Designing a nanobody against IscR

The target is the bacterial HTH-type transcriptional regulator IscR: MNVSTKGRYALRALTHLAESFLKNDNKPVSIKHISERENISNRYLENIFVTLRKASIIKSIKGEKGGFMLAKPPKDISVYDVLEAVEKGVSPSKCVMNVKMCGNAQKCGIRKVWVGLDKVISGYLKQTKLSEVAENHTPQK

The starting nanobody, numbered sequentially along its chain: QVQLQESGGGLVQPGGSLRLSCAASGSTSSIKVMGWYRQPPGKQREWVATISRRGYTNYADSVKGRFAISRDNAKNTVYLQMNDLKPEDTAVYYCNAESVKSDSWGQGTQVTVSS

Co-folded model of the target and the binder:
């Protein structure tokens, strides 16, 4: 299983929207602001945000004081939701995601191992909320 | 500590309206966001609407255009005006108040939309 740069950057970017939700009156956050704070190019963030908007994780706000905000409270957005949007699924094997890729998947005993692992990984990611990620963004002991 | 008390639920016909109220007491200065959630029969609790301290609102797609959240800061009270109610809006509605590190929930008020 591999979490891409896109997935990691998406989570880092979204922490700024989650922070605004509780600490800055849920004011929209610009891509420029996030780019400067996270050292991620504007163009790369724009591409990520198109994907997140299509998945209804964020919404755009037009106008001079516009930008982006979360589509719902950060405690209602799981890490699973974010990774599913940007990674085209979260699975330990392509066989779990698409039976046709595993040939005789219905008769494959090894597939049961991957299905079991997928359930553990999915469960953990679904339980982990964006609010928790944002809270732990700074180093702690 | 924040205590939340909902009121205004009841039985209403499809197309009707209800106004829910949520009064906050206790350590209300710590509250950053207030909102409403609902739990339909046999389903998980789902987010409905939020309002920030300065009045920025946000709504779930299923209620946008029909529901309006507002607040009265002097009374520490948040309202949910529900218009054009449909049977699928039937649920227990919960008030929620969030601070930076915690949230508080009301006991819930039943809304039933039935002919």
């Amino acid at each position: 299983m591999n979490v891409s740069t896109k997935g990691r950057y998406a989570l880092r970017a979204l922490t700024h929207l989650a922070e605004s939700f509780l600490k800055n009156d849920n004011k929209p956050v610009s891509i420029k602001h996030i780019s400067e704070r996270e050292n991620i190019s504007n163009r790369y963030l724009e591409n990520i945000f198109v994907t997140l908007r299509k998945a209804s994780i964020i919404k755009s706000i037009k106008g001079e004081k516009g930008g982006f905000m979360l589509a719902k409270p950060p405690k209602d957005i799981s890490v699973y939701d974010v990774l599913e949007a940007v990674e085209k699924g979260v699975s330990p094997s392509k066989c779990v995601m698409n039976v046709k890729m595993c040939g005789n998947a219905q008769k494959c005993g090894i597939r049961k191992v991957w299905v079991g692992l997928d359930k553990v990984i999915s469960g953990y990611l679904k339980q982990t909320k964006l609010s928790e990620v944002a809270e732990n963004h700074t180093p702690q002991k | 500590q924040v205590q939340l008390q909902e009121s205004g639920g009841g039985l209403v016909q499809p197309g009707g309206s209800l106004r829910l109220s949520c009064a906050a007491s206790g350590s209300t200065s710590s509250i950053k966001v207030m909102g409403w959630y609902r739990q339909p029969p046999g389903k998980q609790r789902e987010w409905v609407a939020t309002i920030s301290r300065r009045g920025y609102t946000n709504y779930a797609d299923s209620v946008k255009g029909r529901f309006a959240i507002s607040r009265d800061n002097a009374k520490n009270t948040v309202y949910l005006q529900m218009n054009d109610l449909k049977p699928e809006d039937t649920a227990v509605y919960y008030c929620n108040a969030e601070s930076v590190k915690s949230d508080s929930w009301g006991q819930g008020t039943q809304v039933t939309v039935s002919s």

All structures and effects on binding here are computed rather than measured.

Q: The starting nanobody is our template, and its CDR3 residues Glu98 and Asp103 both form salt bridges with the target's Lys75. Does E98K + D103N leave predicted binding unchanged?

A: No, predicted binding falls sharply, and the template stays. The design cannot be placed reliably on the target. Removing two negative charges and adding a positive one probably turns attraction to Lys75 into repulsion.

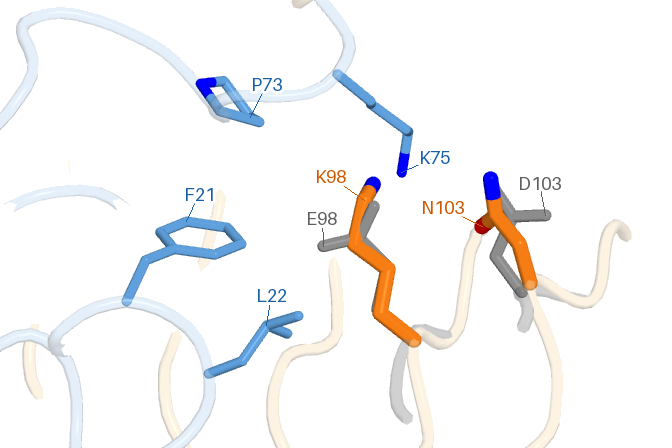
E98K + D103N overlaid on the template's pose near target Phe21, Leu22, Pro73 and Lys75, with old side chains gray, new ones orange and target residues blue. In every panel, a dashed line is a polar contact in that particular model; only those that persist from model to model count as bonds in the text.

Q: In the binder, Ser52 of CDR2 hydrogen-bonds to target Asp25, while Ser99 of CDR3 grazes target Leu22. Is S52G + S99G harmful or helpful to the complex?

A: Neither; it is predicted to be roughly neutral, so we keep the template. Each glycine only brushes the same neighbour. The lost hydrogen bond seems dispensable here, unless the two substitutions offset each other.

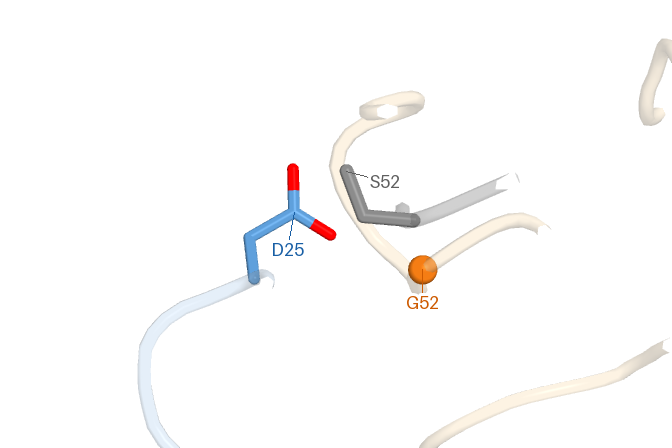
S52G beside target Asp25.

Q: The binder's Arg54, in CDR2, rests against target Asp25 and hydrogen-bonds to it through the backbone, while Ser99 skims target Leu22. Is the R54E + S99G design going to bind worse?

A: No, it is predicted to bind far better and becomes the template. Glu54 keeps the backbone bond, and Gly99 still skims Leu22. Binder Thr50, Tyr56 and Thr57 gain contacts with target Pro73, Met69 and Lys59 respectively, while some others lapse. Putting an acid beside Asp25 does not explain the gain. A shift in how the loops sit may, though neither substitution is tested alone.

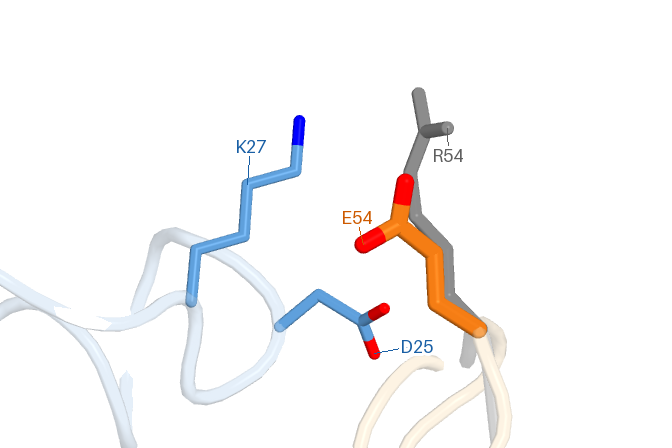
R54E near target Asp25 and Lys27, with the old binder overlaid on the new pose.

Q: The binder's Tyr56, in CDR2, now lies against target Pro28, Ile61 and Met69, and its Glu98 touches target Phe21 while pairing with Lys75. Is Y56I + E98F harmful or helpful?

A: Very harmful, the prediction says, and the template stands. Ile56 touches target Asp25 instead, Phe98 meets target Leu22 and Lys75, and binder Glu54 loses its backbone bond. A bulky, uncharged ring may be a poor partner for Lys75.

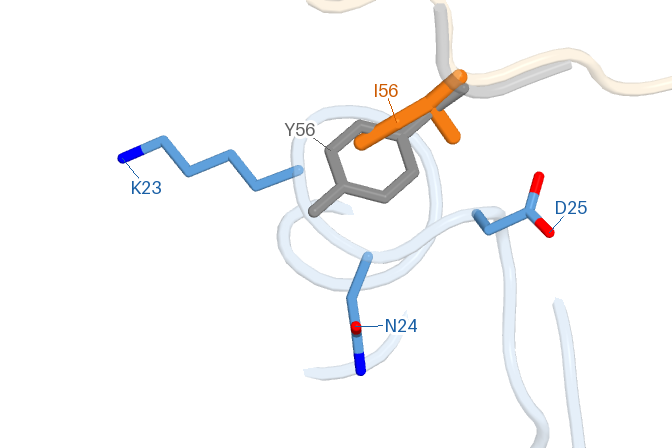
Y56I near target Lys23, Asn24 and Asp25, with the old binder overlaid on the new pose.

Q: Lys32 in CDR1 touches target Asp25 and hydrogen-bonds to the backbone of target Lys23. The backbone of Thr57 in CDR2 bonds to target Lys59. Does K32I + T57D leave predicted binding unchanged?

A: No, predicted binding goes down, so neither substitution is kept. Ile32 settles against target Leu22, and Asp57 hardly reaches Lys59 despite its opposite charge. The loss of both original hydrogen bonds may account for the decline.

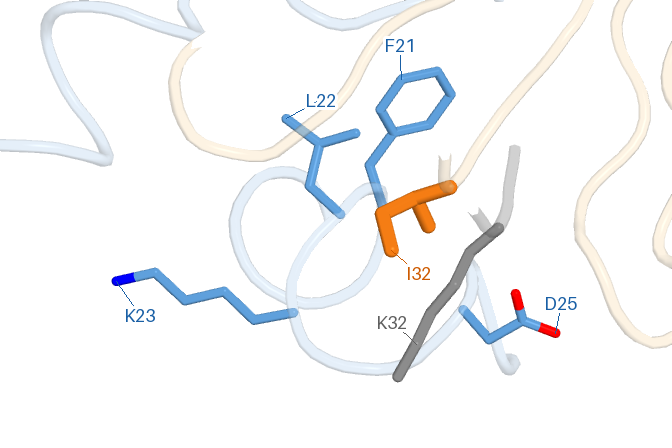
K32I among target Phe21, Leu22, Lys23 and Asp25.

Q: The binder's Ser52 sits against target Asp25, and its Asp103 forms a salt bridge with target Lys75. Is S52K + D103W harmful or helpful to the complex?

A: It is predicted to be very harmful, and the template is unchanged. No dependable arrangement of the complex emerges. Tryptophan cannot replace the salt bridge, and lysine may crowd position 52, so either could be responsible.

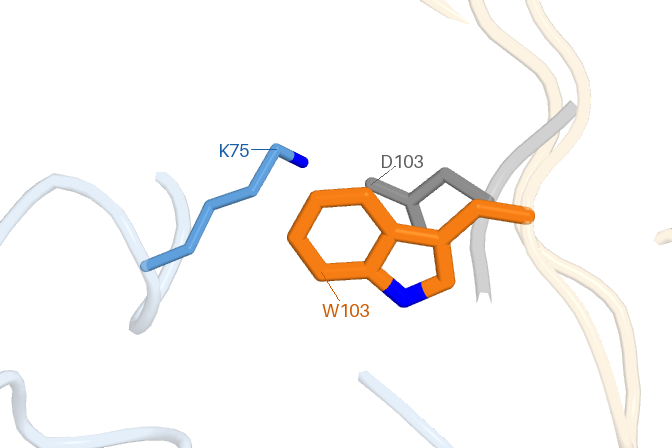
D103W overlaid on the template's pose beside target Lys75.

Q: Return to the binder's Tyr56, against target Pro28, Ile61 and Met69, and its Glu98, against target Phe21 and paired with Lys75. Is the Y56I + E98Q design going to bind worse?

A: No, it is expected to bind better, and it becomes the template. Ile56 leans on target Lys27, Gln98 contacts Phe21 and Lys75, and binder Lys32 and Trp47 regain target Leu22 and Ala71. This design differs from Y56I + E98F only at position 98, so glutamine is clearly favored over phenylalanine. It probably fits because it keeps glutamate's shape and polarity, while binder Asp103 still supplies a negative charge. Whether Ile56 itself helps is unresolved.

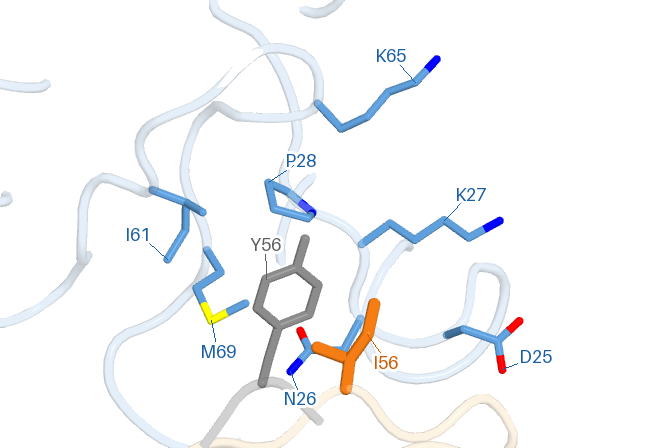
Y56I among target Lys27, Pro28, Ile61 and Met69.

Q: The binder's Ser52 and Glu54 both touch target Asp25, Ser52 bonding to its backbone and Glu54 bonding through its own. Is S52F + E54M harmful or helpful?

A: Strongly harmful in the prediction, so we keep the template. Phe52 meets target Asn26, Met54 finds no lasting partner, and binder Ile56 leaves target Lys27. Two hydrophobic side chains seem to dislodge CDR2 from this polar loop.

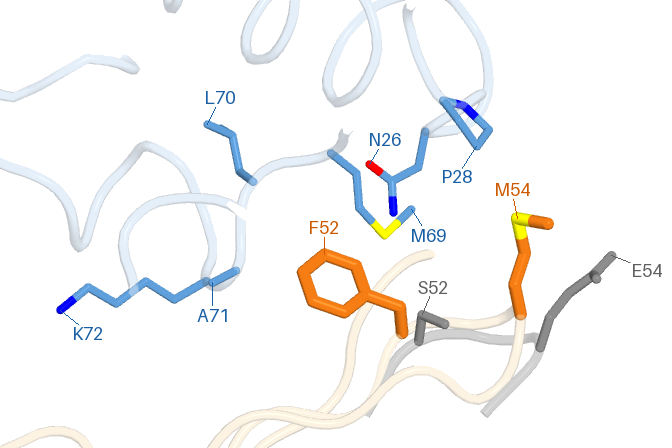
S52F + E54M with target Asn26, Pro28 and Met69, the old binder overlaid on the new pose.

Q: In CDR1, Lys32 rests on target Leu22 and Val33 on target Phe21. Does K32M + V33W leave predicted binding unchanged?

A: No, predicted binding drops steeply, and the design is set aside. Trp33 reaches target Phe21 and Asn26, but Met32 makes no stable contact, and binder Ser52 and Glu54 lose their bonds to target Asp25. The large indole may wedge CDR2 away.

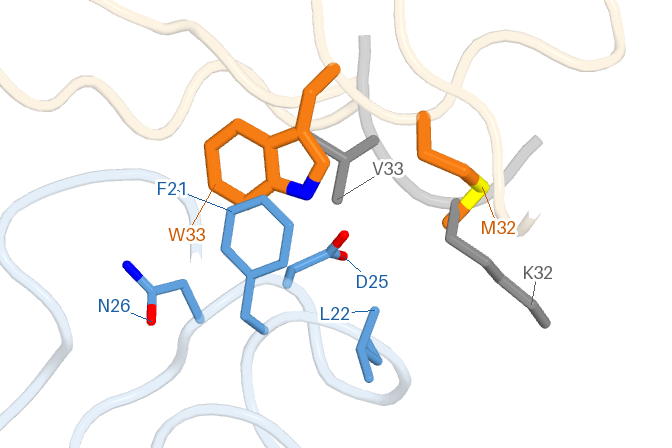
K32M + V33W near target Phe21, Leu22, Asp25 and Asn26.

Q: The binder's Gln98 lies against target Phe21 and Lys75, and its Asp103 pairs with that same lysine. Is Q98L + D103T harmful or helpful to the complex?

A: It is computed to be very harmful, and the template holds. There is no trustworthy structure from which to read contacts. A likely cause is that Lys75 loses both an acidic partner and a polar neighbour.

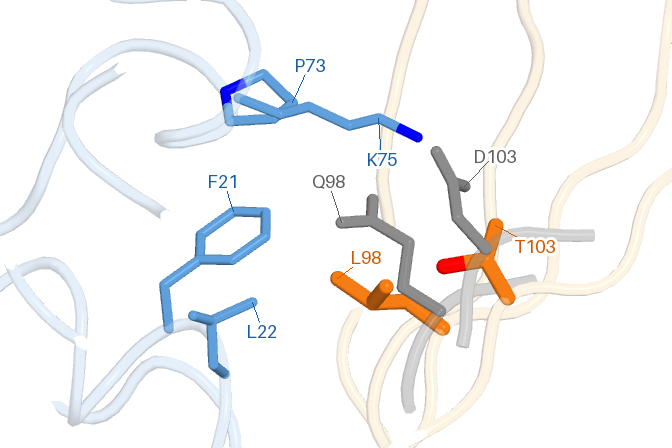
Q98L + D103T with target Phe21, Leu22, Pro73 and Lys75.

Q: The binder's Val33 touches target Phe21, and Asn58 in CDR2 hydrogen-bonds to target Lys59 and the backbone of Leu70. Is the V33E + N58H design going to bind worse?

A: Yes, far worse by prediction, so it is dropped. Its placement on the target is uncertain. A charge probably suits Phe21 poorly, and histidine may not reproduce asparagine's two bonds.

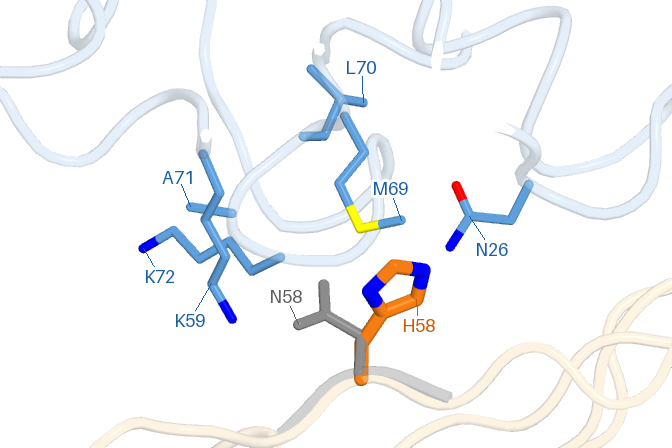
N58H overlaid on the template's pose near target Lys59, Met69, Leu70 and Ala71.

Q: Arg53 in CDR2 only grazes target Asp25, and Val100 in CDR3 rests on target Lys23. Is R53Y + V100F harmful or helpful?

A: Neither, apparently: predicted binding is similar, and the template stays. Tyr53 bonds to Asp25 through its backbone. Phe100 touches target Lys23 and Glu135 and forms a backbone-to-backbone bond with target Leu22. Contacts lost at binder Lys32, Ser52 and Glu54 may cancel these gains.

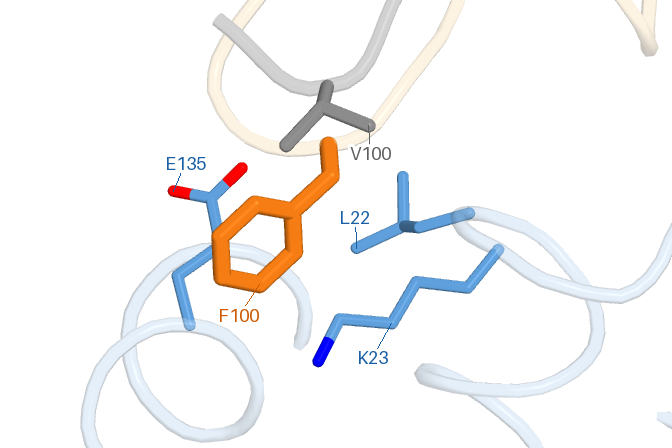
V100F beside target Leu22, Lys23 and Glu135.

Q: In CDR3, Gly99 brushes target Leu22 and Val100 contacts target Lys23. Does G99W + V100Q leave predicted binding unchanged?

A: No, predicted binding goes far down, and neither substitution is kept. Neither new residue holds a contact, and binder Gln98 leaves target Phe21. Tryptophan may be too large for the loop shape that glycine or serine permits, though the loss of valine could also matter.

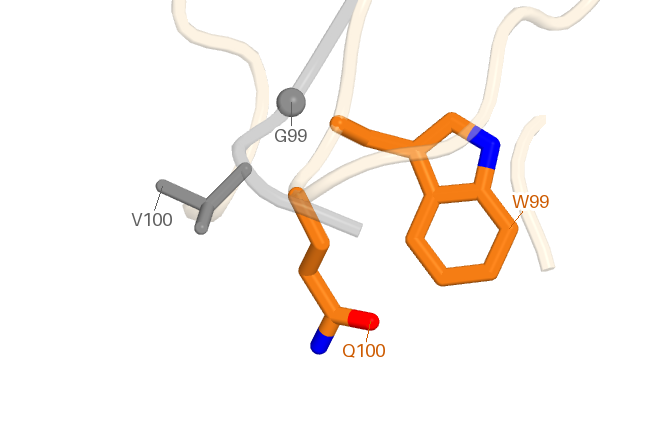
G99W + V100Q, with the old binder overlaid on the new pose and no target residue near enough to draw.

Q: Thr28 in CDR1 has no regular target contact, while Lys101 in CDR3 forms a salt bridge with target Glu135. Is T28V + K101R harmful or helpful to the complex?

A: Neither; the prediction is roughly neutral, and we keep the template. Val28 also lacks a partner, Arg101 scarcely reaches Glu135, and binder Val100 leaves target Lys23. These contacts therefore seem to contribute little.

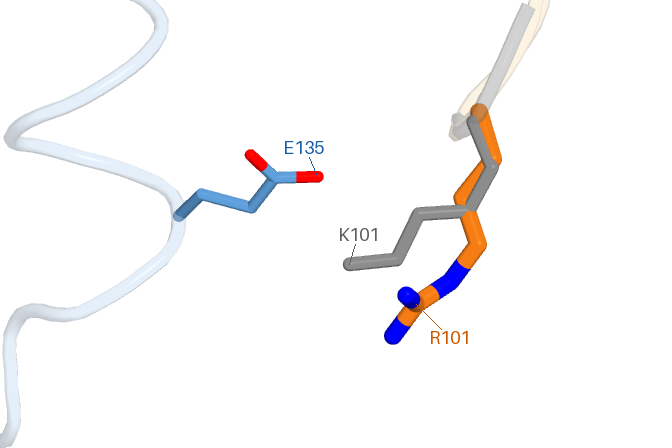
K101R beside target Glu135.

Q: The binder's Ser52 bonds to the backbone of target Asp25, and its Ile56 leans on target Lys27. Is the S52D + I56R design going to bind worse?

A: Yes, it is predicted to bind worse, and the template remains. Asp52 bonds to target Asn26, while Arg56 bonds to the target backbone at Asp25 and Asn26 and touches Met69. Binder Glu54, however, loses its backbone bond to Asp25. Another acid near Asp25 may push CDR2 into a less favorable position despite the new bonds.

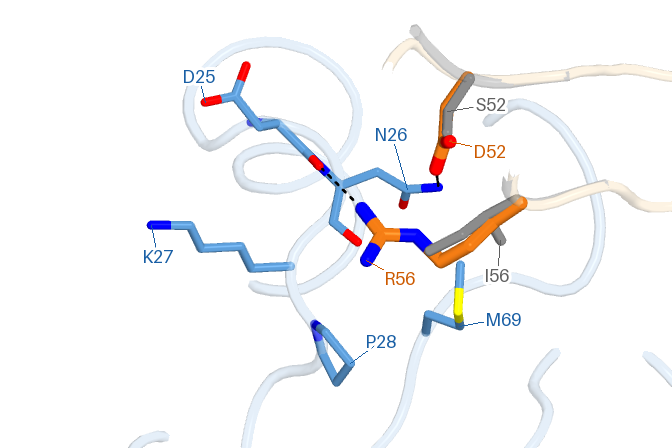
S52D + I56R near target Asp25, Asn26, Lys27 and Met69, with the old binder overlaid on the new pose.

The best design overall carries R54E + Y56I + E98Q + S99G, has a confidently modelled interface, and is predicted to bind far better than the start: QVQLQESGGGLVQPGGSLRLSCAASGSTSSIKVMGWYRQPPGKQREWVATISREGITNYADSVKGRFAISRDNAKNTVYLQMNDLKPEDTAVYYCNAQGVKSDSWGQGTQVTVSS

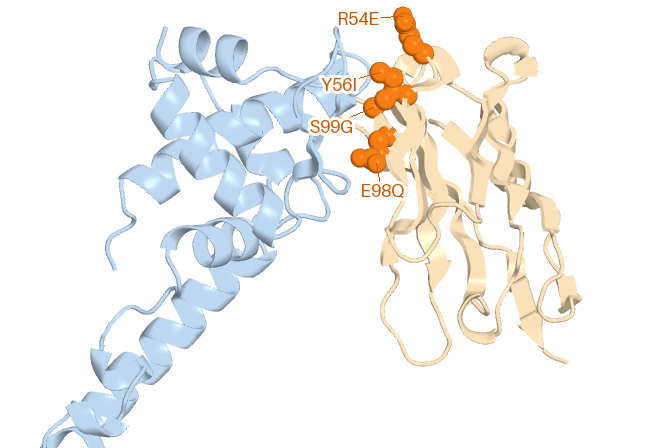
The whole final complex, with the target pale blue, the binder pale orange and side chains that differ from the start as orange spheres.

So what does IscR want from a binder? The predictions favor polar partners around its Lys75: an acid at binder position 103, Asn96, and glutamine or glutamate at 98. Every design that replaces Asp103 fares far worse, although each carries a second substitution. Nearby, framework Tyr37 meets target Lys75 and Asp76, and framework Trp47 covers target Ala71 to Pro73; neither is varied.

Along the target's Asp25 loop, the predictions favor a small, uncharged residue at binder position 52 and an intact backbone bond from 54, where glutamate does well in company with Gly99. They also favor keeping the binder's Lys32, its compact, hydrophobic Val33 against target Phe21, and its Asn58 bonded to target Lys59 and Leu70.

Designs with bulky side chains at binder positions 33, 52, 98 or 99 are predicted to bind far worse, so these are best avoided, though only position 98 is tested in isolation. Extra contacts bring no assured gain when existing ones are lost to make them.